Fitting a minibinder to a NUDIX hydrolase

A surface that mixes oily and charged groups asks two things of a binder: it must cover the nonpolar side chains, and it must offer partners to the polar groups from which it displaces water. The site considered here, on a predicted NTP pyrophosphohydrolase of the NUDIX family from Hyphomicrobiales, is such a surface. Its strands display valine and tryptophan side chains among acidic residues, and a nearby helix carries charges of both signs.

The target sequence is: MFEMLYERWLDRSMLRSESPSVVQSGAMPYTVVDGEVVFLLITSRRSGRWIFPKGAPMEGLTPWQTAKQEALEEAGVVGEVETMPIGSYRTVKRGLRTRVVEVEVYPLKVTEQHEEWQESGQRYRHWAILPEVKRLITDKPIAELAVRLEQKVRGRLSADRSRTAADGQAARAPRSK

The starting minibinder, of 67 residues, is: MRRDFFGIDKRELLELYEEARRRSKNRSQLFAIEALRDMIDNADIFGDDNDTYEFLFRVLARVLAER

Co-folded model of the target and the binder:
């Protein structure tokens, strides 16, 4: 407990004082169930923390193509990835040298889920509504991006419903002239 | 066994899920319903999450009422 709080303090100090040395790409996989947004989470391999799929740049791929590939490899899902990120977050990556990493996060609307995939058995995979995402993901910047995605998708669904209602009303509207 | 919103437990949610899955009419609807299976399976692993149980019951009941 105390050691984990100290490590958390050190990580925050590094985030304040270090520029990111590596930019990674992440996917935020989601689907819409009965008009509501549901997110796909995975556990990290080392610490077992709940995260979204992410990884280093892949040769020959754009950042959003990398995000899509990471979702396939780490979470076993395929879908339609957006080319503009919903946002980014910074994290500290430990290894031979500890460094600050920035992760650009791309929404991915899942259309297919595989029962066996490259990293199955190494990571848990779990579909979650936003309140559960906020509870499971302890890194607040990551949870904030999920809030933004949910708001964006809800706005699209509301606009579609308004457009459909207006089209129906226009079809019945009296002629002005 | 955990009890949830309206006294529904995991077994009851699975029964609603199976009926909703049987009624699915296209691949997109089927995929959306099958994502709920993972949430049902994990409902009692990640602690007491009445929001998740409430969501599951509400969605499944709505899908089943659409006939």
């Amino acid at each position: 407990m105390f050691e984990m709080l100290y490590e958390r303090w050190l990580d925050r100090s590094m985030l304040r004082s270090e520029s990111p040395s590596v930019v990674q790409s992440g996917a935020m996989p989601y689907t819409v169930v009965d008009g509501e947004v549901v997110f796909l989470l995975i556990t990290s391999r080392r610490s077992g923390r709940w995260i979204f799929p992410k990884g280093a740049p892949m040769e020959g791929l754009t950042p959003w193509q990398t995000a899509k590939q990471e979702a396939l490899e780490e979470a076993g899902v395929v879908g339609e990835v957006e080319t503009m990120p919903i946002g980014s977050y910074r994290t500290v990556k430990r290894g031979l040298r500890t460094r600050v990493v920035e992760v650009e996060v791309y929404p991915l609307k899942v259309t297919e889920q595989h029962e066996e995939w490259q990293e199955s058995g190494q990571r848990y995979r779990h579909w979650a509504i936003l309140p559960e995402v906020k509870r499971l993901i302890t890194d607040k910047p990551i949870a904030e991006l999920a809030v933004r995605l949910e708001q964006k998708v809800r706005g699209r669904l509301s606009a579609d419903r308004s457009r459909t209602a207006a089209d129906g009303q226009a079809a019945r509207a009296p002629r002005s002239k | 066994m955990r009890r949830d919103f309206f006294g529904i437990d995991k077994r009851e949610l699975l029964e609603l899920y199976e009926e909703a899955r049987r009624r699915s009419k296209n691949r997109s609807q089927l995929f959306a319903i099958e994502a709920l299976r993972d949430m049902i399976d994990n409902a009692d692993i990640f602690g007491d999450d009445n929001d998740t149980y409430e969501f599951l019951f509400r969605v499944l009941a709505r899908v089943l009422a659409e006939r």

All structures and outcomes here are computed, and none has been confirmed by experiment.

In the starting model, the binder's second helix lays F31, A35, D38 and M39 against target W127, while binder A32 and L36 meet target V33. The following loop places F46 against target W50 and H126. On the third helix, F55 covers target V38 and I129, and R58 and R62 form salt bridges with target E36 and D34, respectively. Each mutant is made from, and compared with, the best sequence so far, called the working design.

Taken as a pair, T52E/V59A appears to disfavor binding in the prediction. Binder T52 only grazes target I129 and E132, and binder V59 rests against target D34. The mutant cannot be placed reliably on the target, so the cause must be inferred: glutamate may be repelled by E132, or alanine may leave a gap. The working design is unchanged.

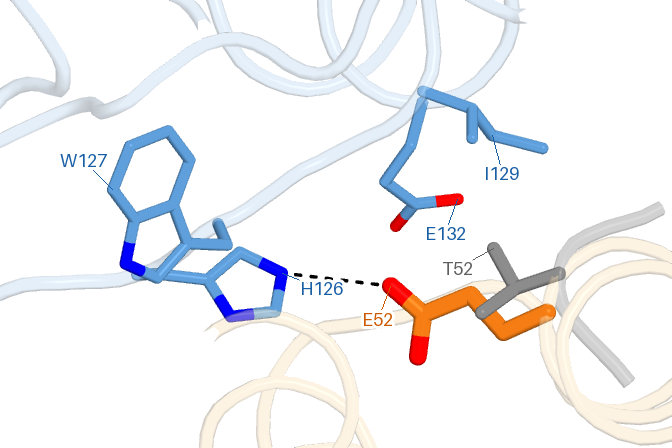
Binder mutation T52E, with the old side chain in gray, the new one in orange, and target H126, W127, I129 and E132 in blue. Dashes in these pictures mark polar contacts in a single prediction; the discussion ignores those that don't recur across predictions.

For A32M/R62N, the prediction is reduced binding. Methionine touches target V33, as alanine does. Binder R62 both lies against target D34 and pairs with its charge, whereas asparagine offers only a hydrogen bond. Loss of the salt bridge is a plausible cause, although the bulkier methionine may contribute. Neither mutation is kept.

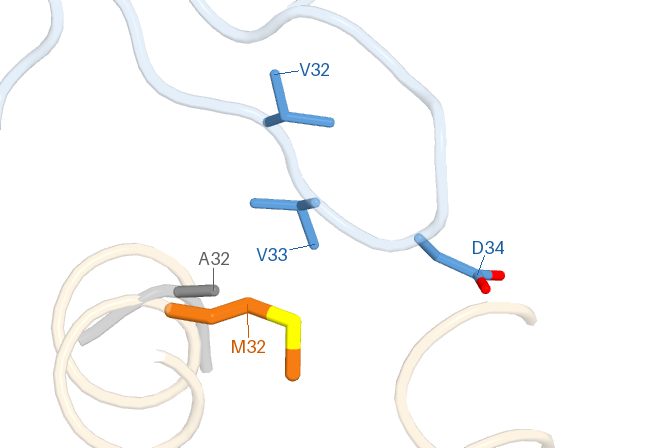
Binder mutation A32M beside target V32, V33 and D34.

Following F31Y/L36D, the binder is expected to hold the target far less tightly, and the mutant is discarded. Binder F31 sits among target T31, V110, E112 and W127, and binder L36 meets target V33. No dependable model of the new complex emerges. Both mutations add polar groups to nonpolar side chains, which may be costly if those groups are shielded from water.

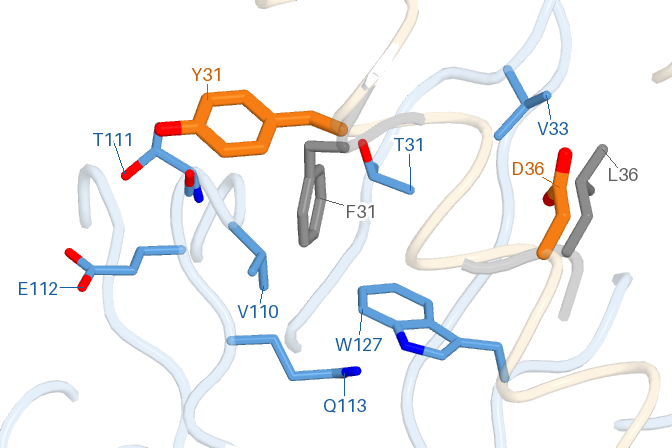
The F31Y/L36D mutant laid onto the earlier design's pose, with target T31, V33, V110, E112 and W127.

Predicted binding by the M39Y/E66R mutant trails that of the working design, which stands. Binder M39 lies on target W127, while binder E66 has no lasting contact. The mutant's placement is uncertain, but a rigid tyrosine ring may fit poorly where flexible methionine can adapt to the tryptophan. An effect of the charge reversal cannot be excluded.

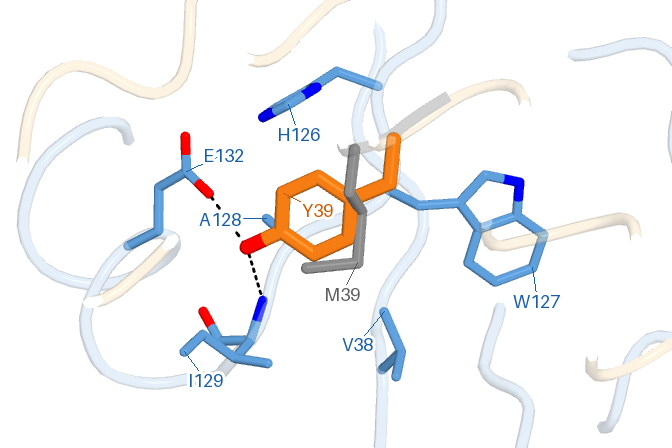
Binder mutation M39Y with target V38, H126, W127 and I129.

Taken together, L36A/F46L appears to disfavor modelled binding strongly and is dropped. Both mutations shrink nonpolar side chains, L36 beside target V33 and F46 against target W50 and H126. Lost packing is a reasonable inference, though there is no trustworthy structure in which to see it.

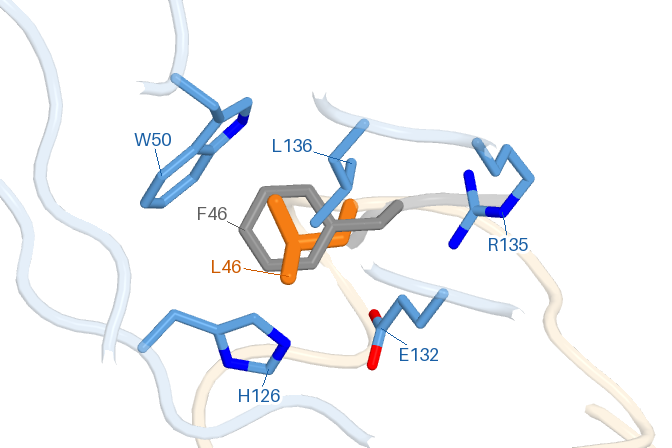
Binder mutation F46L with target W50, H126, R135 and L136.

The predicted effect of L36K/D38G is a large reduction in binding, so it is not kept. Binder D38 hydrogen-bonds to target H126 and the backbone of W127. Glycine has no side chain to do this and tends to destabilize helices, while lysine brings a charge near target V33. Either could matter, and the mutant's contacts remain unresolved.

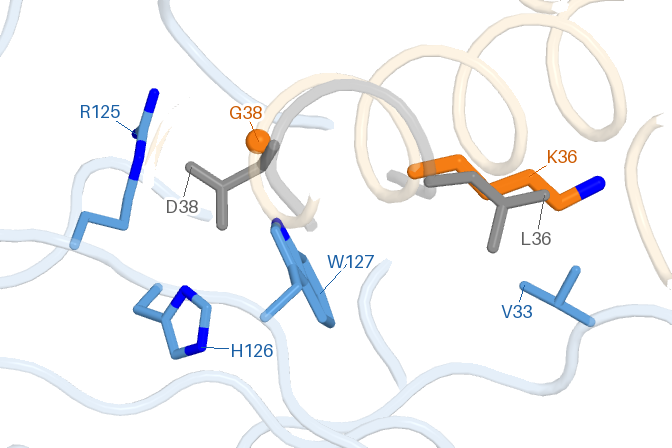
Binder mutations L36K/D38G with target V33, R125, H126 and W127.

Following F46L/D51N, the binder is predicted to bind about as tightly as the working design, which is retained. Leucine keeps the contact with target H126 but loses W50, and binder residue 51 only brushes target I129 and P131 in either form. Since F46L is tolerated here, L36A becomes the likelier source of the loss in L36A/F46L.

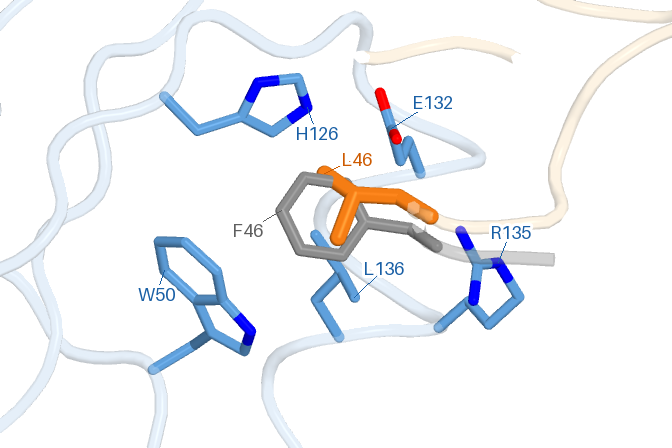
Binder mutation F46L near target W50, H126 and E132.

Computed binding by the N42R/F55P mutant falls far behind that of the working design, and it is set aside. Binder N42 hydrogen-bonds to target H126, and binder F55 lies across target E36, V38 and I129. The new contacts cannot be assigned. Proline removes the aromatic ring and may distort the third helix, while arginine may be too long to replace asparagine.

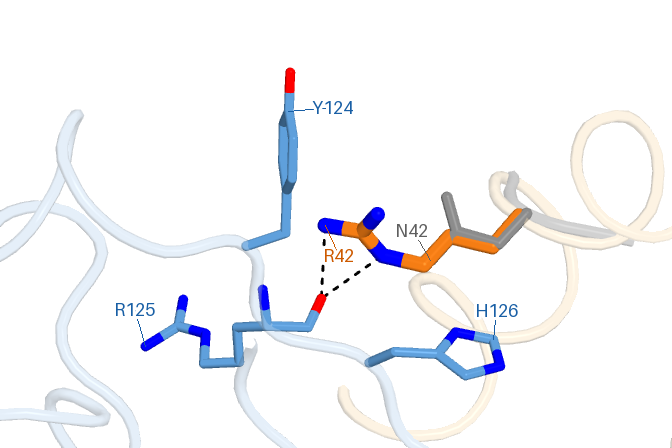
Binder mutation N42R beside target Y124, R125 and H126.

As a pair, F46V/R62Y is predicted to disfavor binding strongly and is rejected. The mutant has no well-defined position on the target. Valine, shorter than either phenylalanine or leucine, may fail to reach target H126, and tyrosine cannot reproduce the salt bridge to target D34.

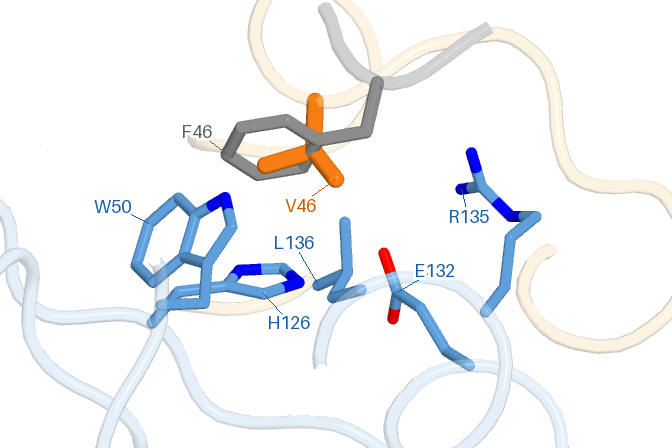
Binder mutation F46V with target W50, H126 and L136.

For F31H/E66M, the calculation indicates reduced binding. Histidine hydrogen-bonds to target T31 and the backbone of V110 and touches V110 and T111, but gives up phenylalanine's packing against E112 and W127. The new methionine only skims target D34. New hydrogen bonds need not repay lost nonpolar contact, perhaps because they merely replace bonds to water. The working design stays.

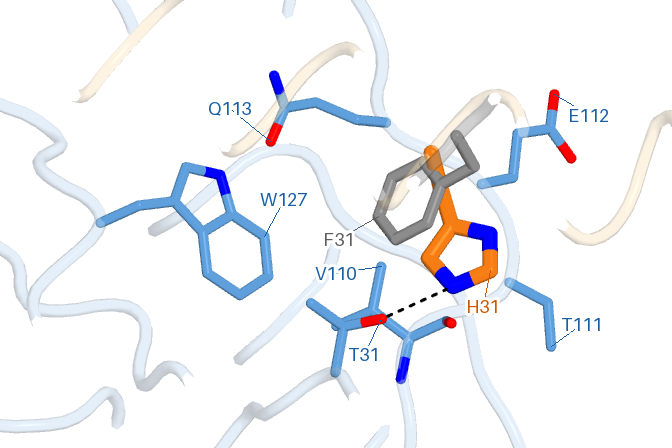
Binder mutation F31H among target T31, V110, T111, E112 and W127.

Following V59L/R62Q, the binder is expected to bind much less tightly, and neither mutation is adopted. Both original residues lean on target D34. With no reliable mutant complex to inspect, the likely explanations are that glutamine lacks the charge to pair with D34 or that leucine fits the space poorly.

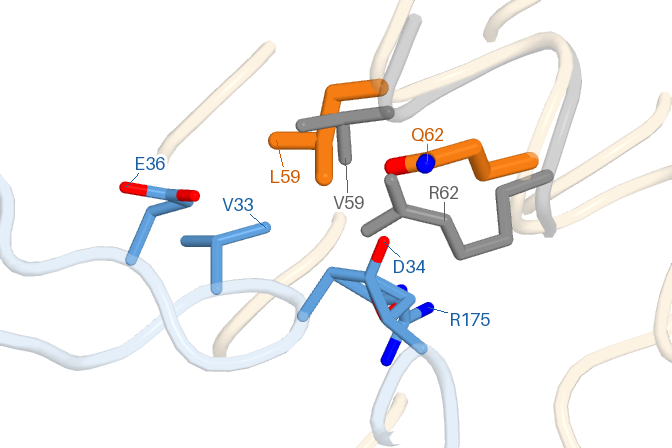
Binder mutations V59L/R62Q with target V33, D34 and E36.

Predicted binding by the L36K/D51R mutant lags far behind that of the working design, which again stands. Binder L36, next to target V33, once more becomes charged. Binder D51 has only glancing contact with target I129 and P131, but an arginine there might be repelled by target R135. The model is too uncertain to distinguish these effects.

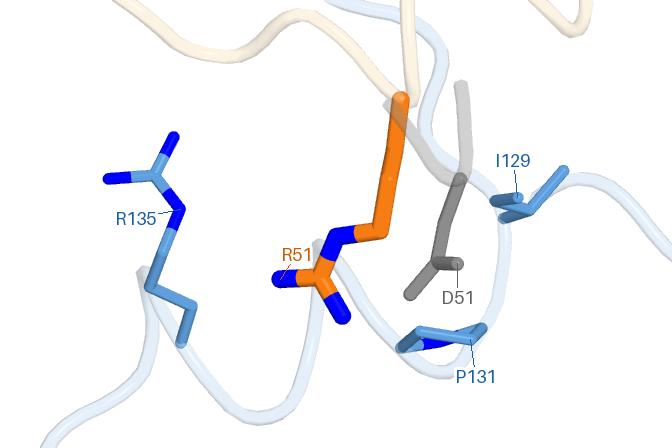
Binder mutation D51R with target I129, P131 and R135.

Taken together, A32I/R62K appears neutral for predicted binding and is not carried forward. Isoleucine still meets target V33, and lysine preserves both the packing and the salt bridge with target D34. Elsewhere, binder M39 gains target V38, binder L36 and V59 lose their contacts, and binder E34 approaches the like charge of target E115. Set beside the asparagine, tyrosine and glutamine mutants, this suggests that positive charge is what matters at binder position 62.

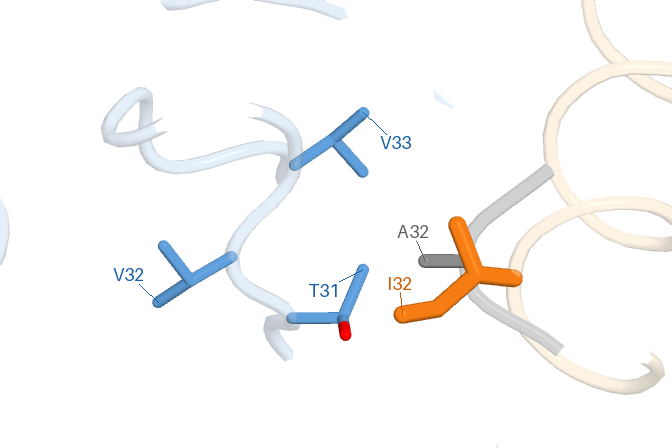
Binder mutation A32I beside target T31, V32 and V33.

For A35I/D38N, the prediction is greatly enhanced binding, and this mutant becomes the working design. Alanine reaches only target W127, whereas isoleucine spans T31, V33 and W127, apparently filling spare room. Asparagine gives up aspartate's contacts with target H126, keeps those with W127, and adds a hydrogen bond to the backbone of target R125. An amide can both donate and accept hydrogen bonds, which suits the exposed backbone of a strand. Binder L36 meanwhile slips away from target V33. Either mutation, or both, could account for the gain.

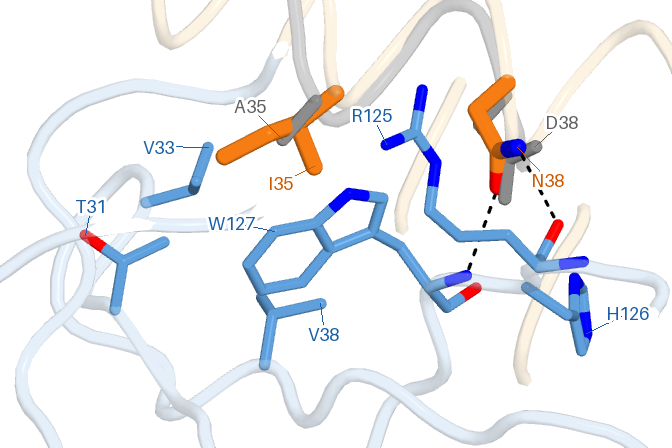
Binder mutations A35I/D38N with target T31, V33, R125, H126 and W127.

Following L36I/F55V, the binder is predicted to bind far less tightly than the new working design, and the pair is dropped. Isoleucine restores packing against target V33, but valine loses the phenylalanine's contact with that residue while retaining target E36 and I129. Binder D51 also parts from target P131, and binder T52 loses a hydrogen bond to target E132. The large ring may therefore help seat the third helix, although L36I could share the blame.

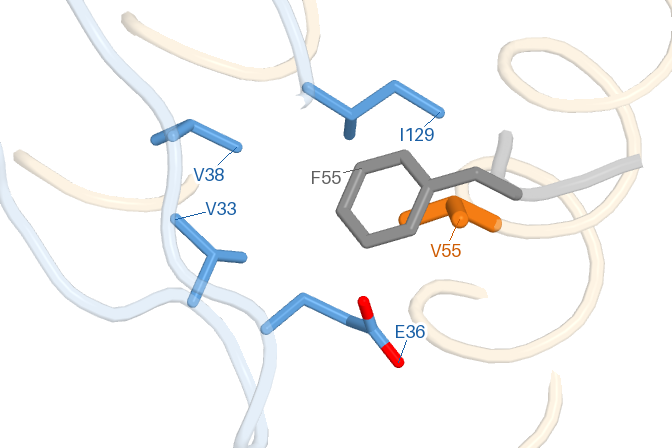
Binder mutation F55V with target V33, E36, V38 and I129.

Modelled binding by the E34N/I35V mutant resembles that of the working design, which is kept. Binder residue 34 hardly reaches target Q113 before or after. Valine holds on to target T31 and W127 but not V33, suggesting that a smaller branched side chain can serve at binder position 35.

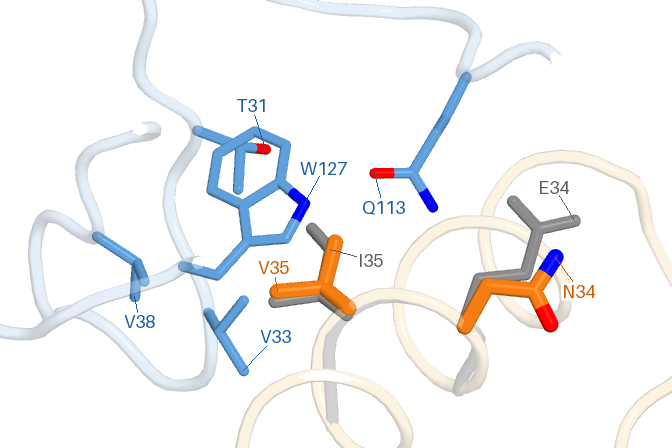
Binder mutations E34N/I35V with target T31, V33, Q113 and W127.

As a pair, D49S/D51P appears to leave predicted binding about the same and is not adopted. Binder D49 forms a salt bridge with target R135 but also lies near the negative charge of target E132. Serine makes no persistent contact, so the lost attraction and the relieved repulsion may cancel. Proline only brushes target I129 and P131, where binder D51 rests against P131.

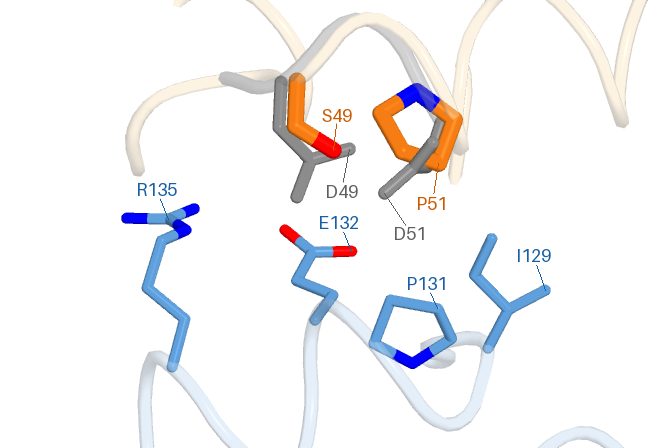
Binder mutations D49S/D51P with target I129, P131, E132 and R135.

The predicted effect of I33L/D49S is enhanced binding, and both mutations enter the working design. Here serine hydrogen-bonds to target R135, keeping that partner without placing a negative charge beside target E132. Binder R58 also gains a salt bridge to target D34. Binder residue 33 has no consistent target contact in either form, so any effect it has is presumably indirect. Because D49S gives no gain alongside D51P, serine cannot take sole credit.

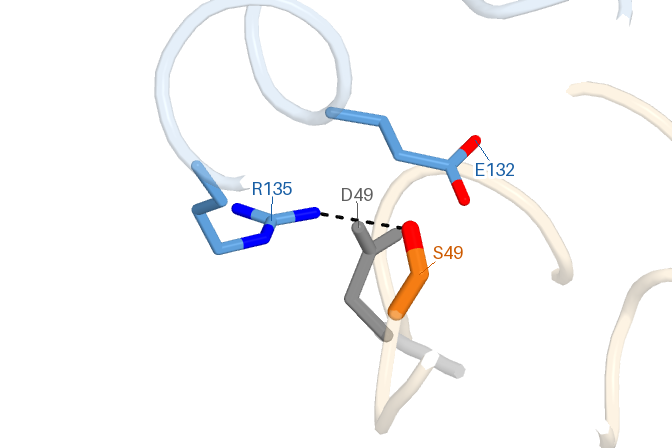
Binder mutation D49S with target E132 and R135.

The best design overall carries I33L/A35I/D38N/D49S. Its interface is modelled with confidence, and it is predicted to bind far better than the starting sequence.

Its sequence is: MRRDFFGIDKRELLELYEEARRRSKNRSQLFALEILRNMIDNADIFGDSNDTYEFLFRVLARVLAER

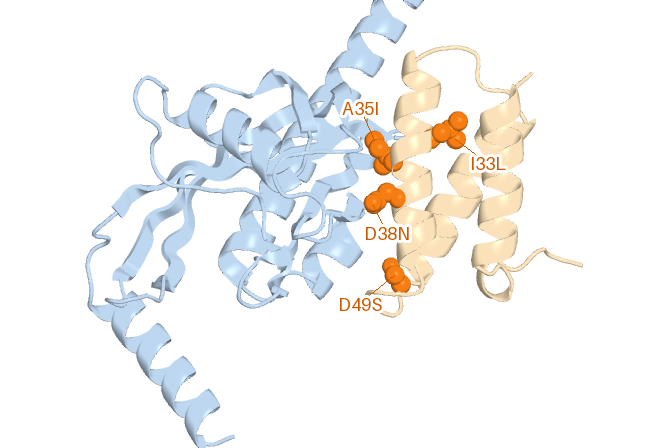
The whole final complex, with the target in pale blue, the binder in pale orange and the side chains that differ from the start as orange spheres.

The predictions favor a binder that covers target T31, V33, V38 and W127 with nonpolar side chains: phenylalanine at binder positions 31 and 55, isoleucine or valine at 35, and methionine at 39. Beside this patch, neutral amides at binder positions 38 and 42 engage the target strand from R125 to W127, and phenylalanine or leucine at 46 covers target H126. At the rim, the favored arrangement sets binder V59, R58 and a positive residue at 62 against the acidic region of target D34 and E36. Binder S49 and D51 face target R135, and binder T52 hydrogen-bonds to target E132.

The same predictions argue against a polar ring at binder position 31, a small residue or proline at 55, and loss of the charge at 62. They also favor keeping binder L36, since every mutant that replaces it fares far worse. Its marginal target contact does not explain this, and it may instead support the binder's own fold. Because all the mutations come in pairs, each preference at a single position remains an inference.